The target is an HTH cro/C1-type domain-containing protein: MGQGTLLFRASLGAVLRAERMRQSMTLRDLSARARVSLGYISEIERGQKEASSELLAALCEALDLPLSSVLRDVSDHVETQELALLPVPGLVERDLRAGDGDVVASAA

The starting binder is a nanobody, numbered sequentially along its chain: QVQLVESGGGLVQPGGSLRLSCAASGFTDDSYLLAWFRQAPGKEREGVSWLSGDGLFTTYVDSVKDRFTISRHNANNTVYLQMNMLKPEDTAIYYCAARERRQRTLRISSFKYWGQGTQVTVSS

Predicted structure:
Amino acid sequence: MGQGTLLFRASLGAVLRAERMRQSMTLRDLSARARVSLGYISEIERGQKEASSELLAALCEALDLPLSSVLRDVSDHVETQELALLPVPGLVERDLRAGDGDVVASAA
Amino acid sequence: QVQLVESGGGLVQPGGSLRLSCAASGFTDDSYLLAWFRQAPGKEREGVSWLSGDGLFTTYVDSVKDRFTISRHNANNTVYLQMNMLKPEDTAIYYCAARERRQRTLRISSFKYWGQGTQVTVSS
């Protein structure tokens, strides 16, 4: 299932768009600052293209944001989407993910 | 400590609208994910809508998508659920709930704070 891959691409796009709009920047403004084509940024914002690590770094710099802040926002967006995907008929508590991926944490 | 109080429920005809409010106290920042749940008579409680702690991201269960809107008004620390085009199947007690952001597991029990609920009845 490609649910996580689709969620990440869409979430990153939404975060970058929300931040650009919060700063009252047009796509043209961001394109000029990041030196990335306007069309490419537009496709990333709509979740239609992957952003390479280099491109993501350039966009963060152009938005004057640390990469860590962007990643935290992406995590928050993904979390809302994942919560909405929990099984509806079962209010039965279920751990859909083992801890933080640490085997020691799951043993506790 | 977080406390949540819902209001705005009532009786409405099909196709009508209501706005639910969730007054929150004890929030000092954007560290909580906020959600609306509902429970119809004889049914299990189900999620309806989710709002990220910073208010930037919203998600809805498919059955209410494009009809319901969740929002947060920081000045009065209140979360709203605007419900439009209401249907009889929307009849339920609606609960506001909060969980800390970035919980390590996806479980309903991670919602530690719950309101008392407000009744919404949609009937002709």

The site centres on a helical stretch of the target, acidic at Asp73, Asp76 and Glu79 and more hydrophobic from Leu83 and Ala84 into the following loop. The nanobody meets it mainly with CDR2 and CDR3. All structures and binding effects described here come from computation, not measurement.

The first design combines S52N and L106N, and predicted binding is weaker. Binder Ser52 only grazes target Asp76 and Thr80, while Leu106 in CDR3 rests against target Glu82 and Leu83. The variant cannot be placed reliably. An amide is probably a poor replacement for leucine on that surface, but either substitution could be responsible.

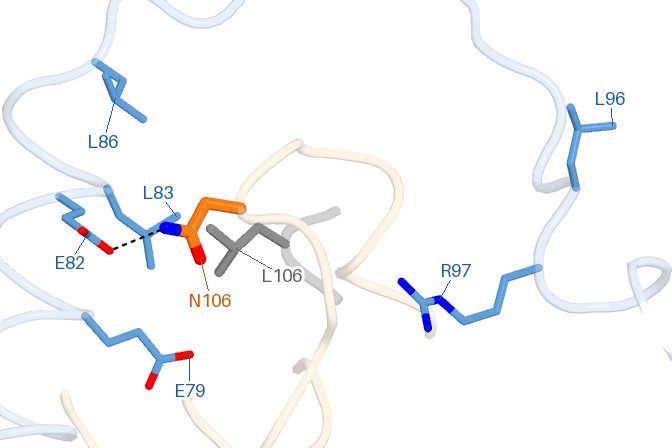
L106N, with the old side chain in gray, the new one in orange and target residues, including Glu82, Leu83 and Leu86, in blue. These views use one predicted model apiece and draw its polar contacts as dashes; a bond that most other predictions lack is treated as absent in the text.

W50Q, in CDR2, is expected to hurt. The binder's tryptophan lies against target Leu83 and Ala84, and with glutamine no dependable pose emerges. These nonpolar side chains likely need the broad face of the indole ring, which a smaller, polar group cannot supply.

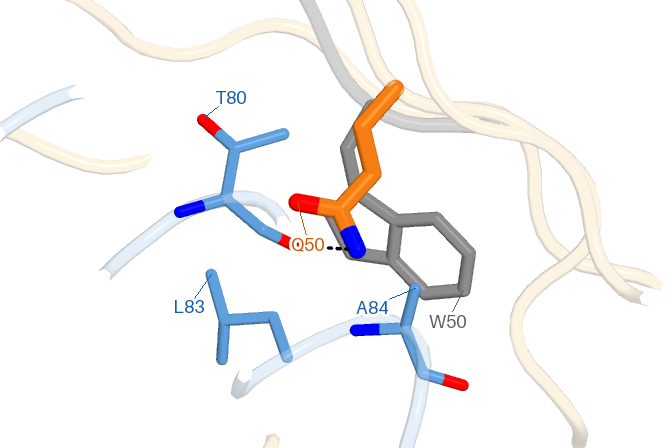
W50Q beside target Thr80, Leu83 and Ala84.

With F57T and L106D together, computed binding goes down. Binder Phe57 touches target Val15, Asp73 and His77, a span that threonine is probably too short to cover. L106D puts a negative charge where leucine meets target Glu82 and Leu83. Both are plausible costs, but the new pose is uncertain and their effects cannot be separated.

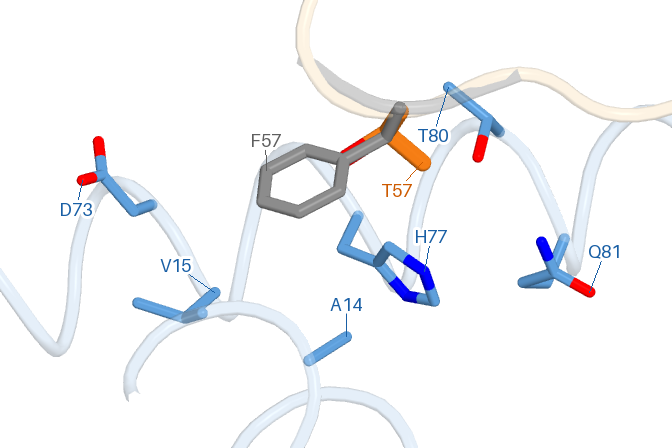
F57T, overlaid on the earlier pose, near target Val15, Asp73 and His77.

The substitution F111Q is predicted to be harmful. Phe111, in CDR3, is another of the binder's hydrophobic residues around target Leu83. The glutamine variant has no trustworthy placement, but the result suggests that this leucine prefers nonpolar surroundings.

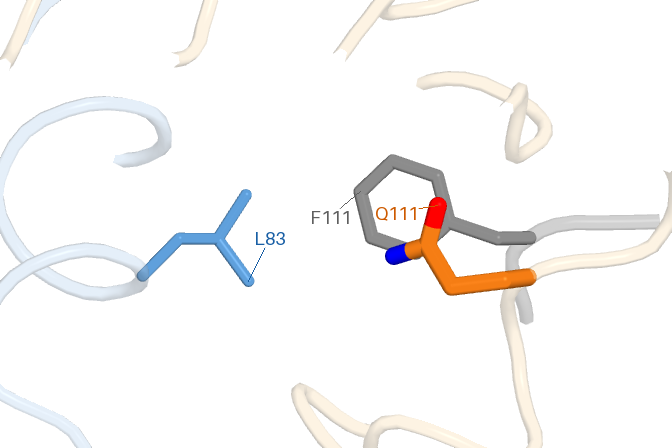
F111Q next to target Leu83.

L56K makes predicted binding stronger. Leu56 in CDR2 has no lasting contact, whereas lysine forms a salt bridge with target Asp73. The pose shifts, bringing binder Glu44 against target Val88 and taking binder Thr59 off target Ala84. The gain probably comes from giving an idle position a charge that complements the site. This design replaces the start as the running best.

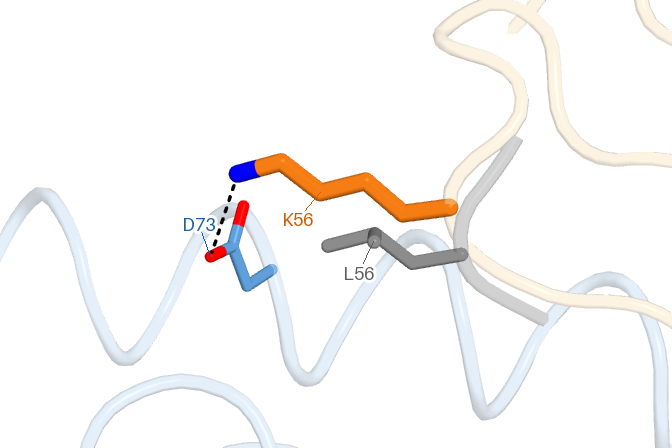
L56K with target Asp73.

On that background, S52A is expected to hurt. The binder's serine lightly touches target Asp76 and Thr80, and alanine brushes only Thr80. As the pose adjusts, binder Ile108 meets target Leu91 and binder Asp54 moves away from target Asp73. Neither change looks costly, so the contacts do not readily explain the result, though the hydroxyl may suit this polar spot.

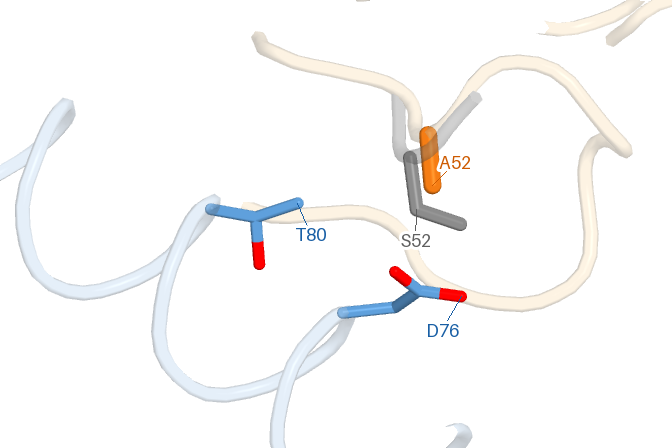
S52A near target Asp76 and Thr80.

With W50R, computed binding goes down sharply. The binder gives up the ring that covers target Leu83 and Ala84, and its position becomes uncertain. Together with W50Q, this suggests that position 50 needs a large hydrophobic group. The target may be acidic nearby, but this patch is an unlikely home for a positive charge.

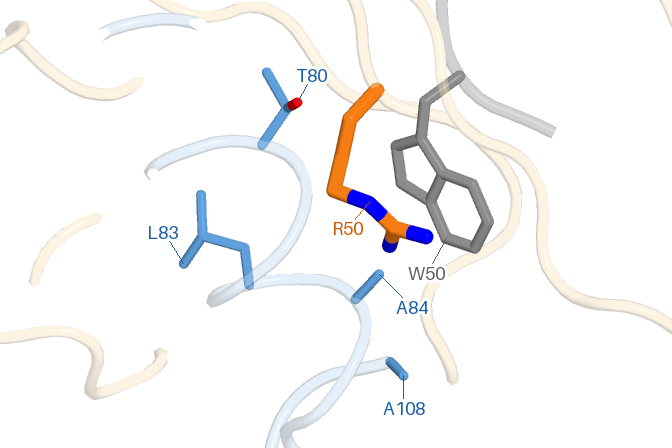
W50R with target Thr80, Leu83 and Ala84.

Pairing D54N with R102G is predicted to be helpful. Binder Asp54 sits close to the like charges of target Asp73 and Asp76. Asparagine keeps much the same shape, drops the charge and hydrogen bonds to both, while binder Ser52 settles against Asp76. In CDR3, glycine gives up arginine's contact with target Arg72 and its salt bridge to target Asp76, but keeps the backbone hydrogen bond to target Glu79. Relief of repulsion is a likely explanation, although neither substitution is tested alone. Both enter the running best.

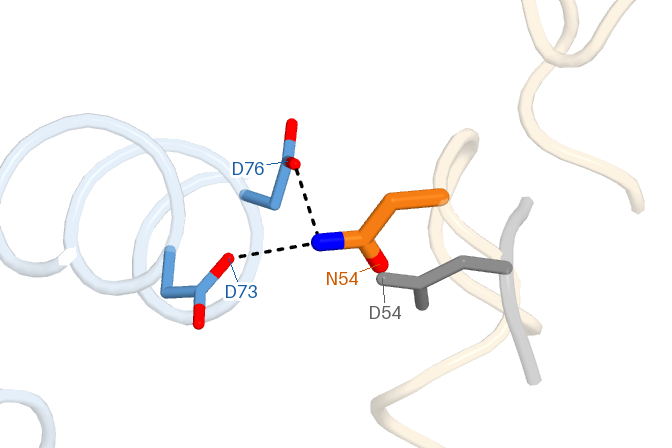
D54N beside target Asp73 and Asp76.

The next design carries G102I and R107F, and its predicted binding is weaker. Binder Ile102 loses the backbone hydrogen bond to target Glu79, perhaps because a branched side chain restricts the loop. At binder position 107, a faint contact with target Leu86 gives way to phenylalanine lying against target Val103. That new contact is not enough to make the pair favorable.

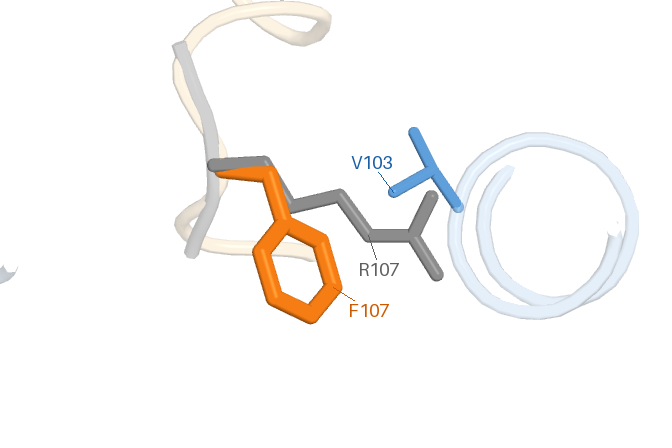
R107F near target Val103, with the old binder overlaid on the new pose.

E100L is predicted to be harmless but brings no gain, so the running best stands. Glutamate and leucine alike only skim target Glu79. This CDR3 side chain seems too peripheral for its charge to matter much.

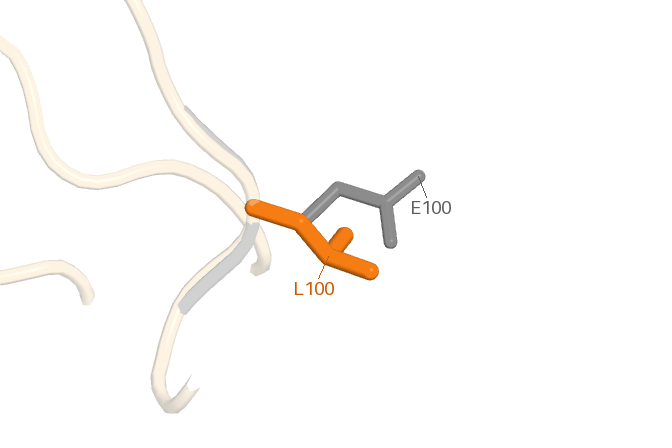
E100L, with the old binder overlaid on the new pose and no target residue close enough to draw.

N54S with I108M leaves computed binding about the same, and neither is kept. In a shifted pose, binder Ser54 retains a hydrogen bond to target Asp76 but not to Asp73. Binder Met108 loses isoleucine's slight contact with target Leu86. Unless the two effects cancel, another small, neutral hydrogen bond donor appears acceptable at position 54.

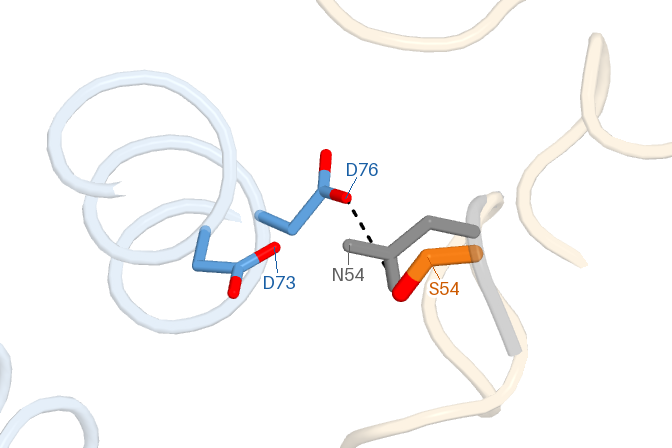
N54S with target Asp73 and Asp76.

Together, L33P and T59V are expected to hurt. Leu33 in CDR1 leans on target Glu79 and Leu83, whereas proline only just reaches Glu79. Binder Val59 fits against target Thr80, Gln81 and Ala84, but lacks the hydroxyl of threonine, and the hydrogen bonds to Thr80 and Gln81 disappear. The pose also moves, and binder Gly102 loses its bond to target Glu79. Lost packing, lost hydrogen bonds or both could account for the decline.

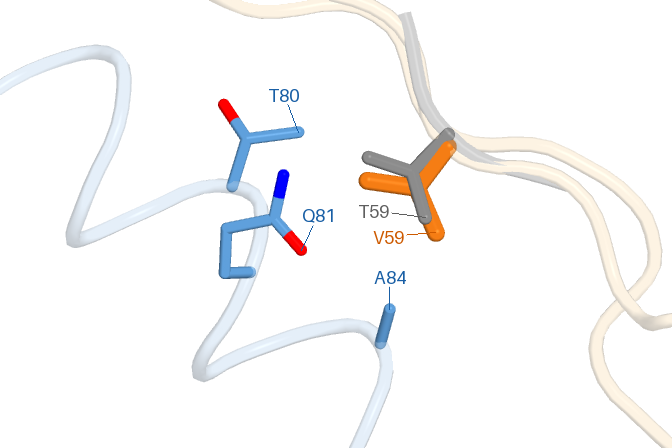
T59V against target Thr80, Gln81 and Ala84, with the old binder overlaid on the new pose.

Computed binding goes down with K56I. The binder trades its salt bridge to target Asp73 for a glancing contact with target Ala18. Leucine and isoleucine both fall short of lysine here, which supports the idea that the charge is what counts.

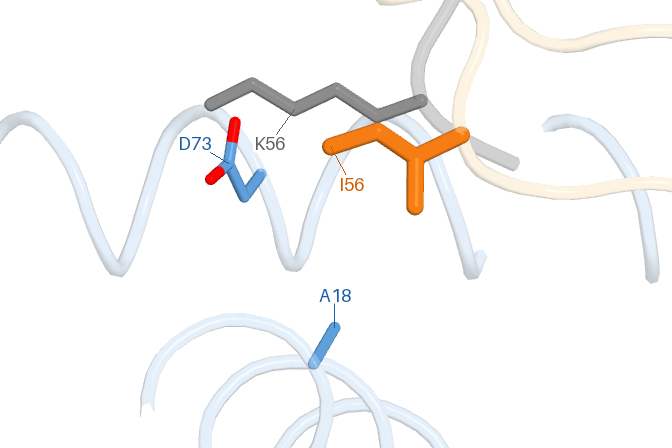
K56I with target Ala18 and Asp73.

N54K is predicted to be harmful. Binder Asn54 hydrogen bonds to target Asp73 and Asp76, but with lysine the pose shifts and the side chain finds no steady partner. Opposite charges still need suitable geometry, and lysine may be too long for a position so close to these acids.

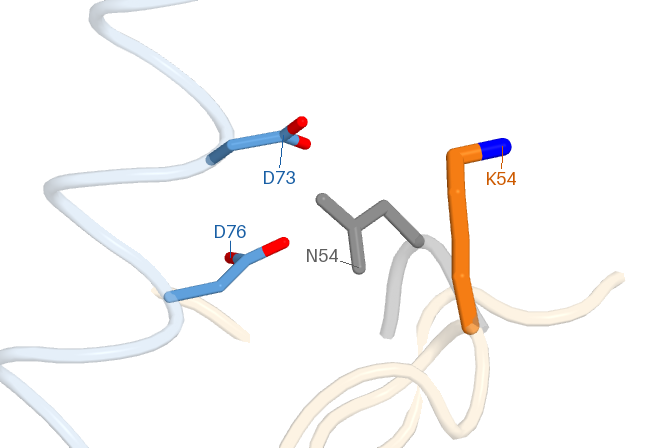
N54K near target Asp73 and Asp76.

When K56E and R99Y are combined, predicted binding is weaker. The binder loses the salt bridges from Lys56 to target Asp73 and from Arg99 to target Glu79, although tyrosine preserves contact with target Leu83. In the altered pose, binder Arg101 pairs with Glu79 instead, but the hydrogen bonds from binder Thr59 to target Thr80 and from binder Gly102 to Glu79 are gone. Removing positive charge opposite an acidic surface is the probable cause, with each substitution's share unknown.

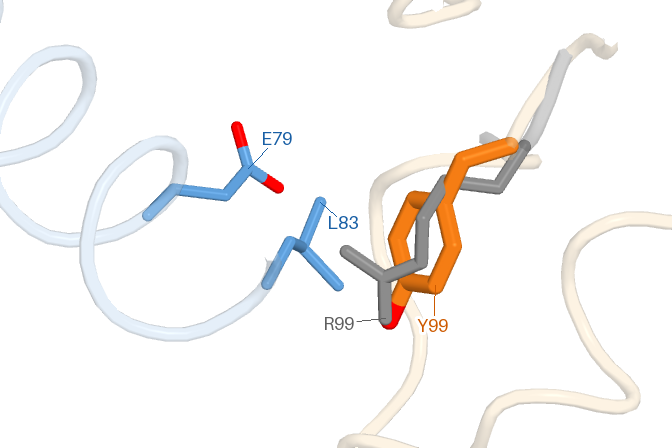
R99Y beside target Glu79 and Leu83, with the old binder overlaid on the new pose.

With Q103A and I108Y, computed binding goes up. Binder position 103 hardly touches target Glu79 before or after. Binder Ile108 only brushes target Leu86, whereas tyrosine lies against both Leu86 and Pro89, the kind of surface an aromatic ring covers well. Binder Trp50 also gains packing with target Thr80, and binder Arg99 with target Glu79. The contacts point toward tyrosine, but alanine may contribute too. Both join the running best.

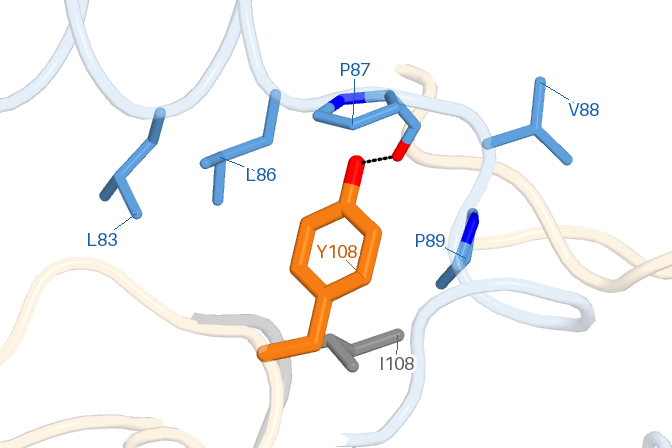
I108Y near target Leu86 and Pro89, with the old binder overlaid on the new pose.

The best design overall carries D54N, L56K, R102G, Q103A and I108Y. Its interface is modelled with confidence, and its predicted binding is far stronger than that of the start.

Its sequence is: QVQLVESGGGLVQPGGSLRLSCAASGFTDDSYLLAWFRQAPGKEREGVSWLSGNGKFTTYVDSVKDRFTISRHNANNTVYLQMNMLKPEDTAIYYCAARERGARTLRYSSFKYWGQGTQVTVSS

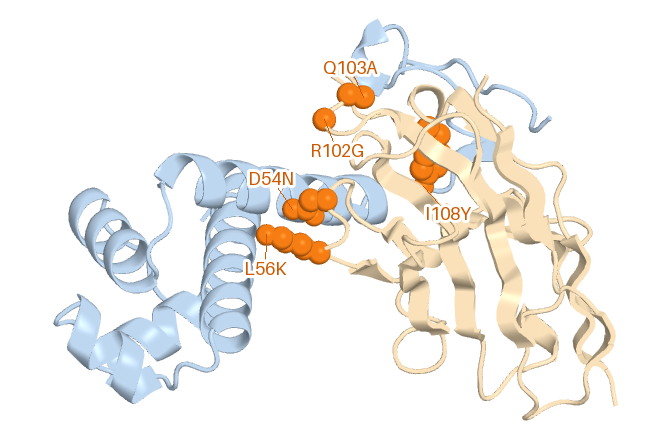
The final complex, with the target in pale blue, the binder in pale orange and side chains that differ from the start as orange spheres.

The predictions favor a binder that matches both characters of this site. Around target Leu83, they favor hydrophobic side chains: Trp50 and Phe111 most clearly, with Leu33 and Leu106 supported by paired substitutions. The binder's aromatic Phe57 and Tyr108 extend the interface toward target Val15 and His77 at one end and Leu86 and Pro89 at the other.

Opposite target Asp73, Asp76 and Glu79, the favored design offers positive charge from Lys56, Arg101 and Arg99, respectively. It has small, neutral, polar side chains at binder positions 52, 54 and 59, and a backbone hydrogen bond from Gly102. The changes to avoid, by these predictions, are polar or charged groups in the hydrophobic cluster, loss of the positive charge at position 56, and either aspartate or lysine at position 54.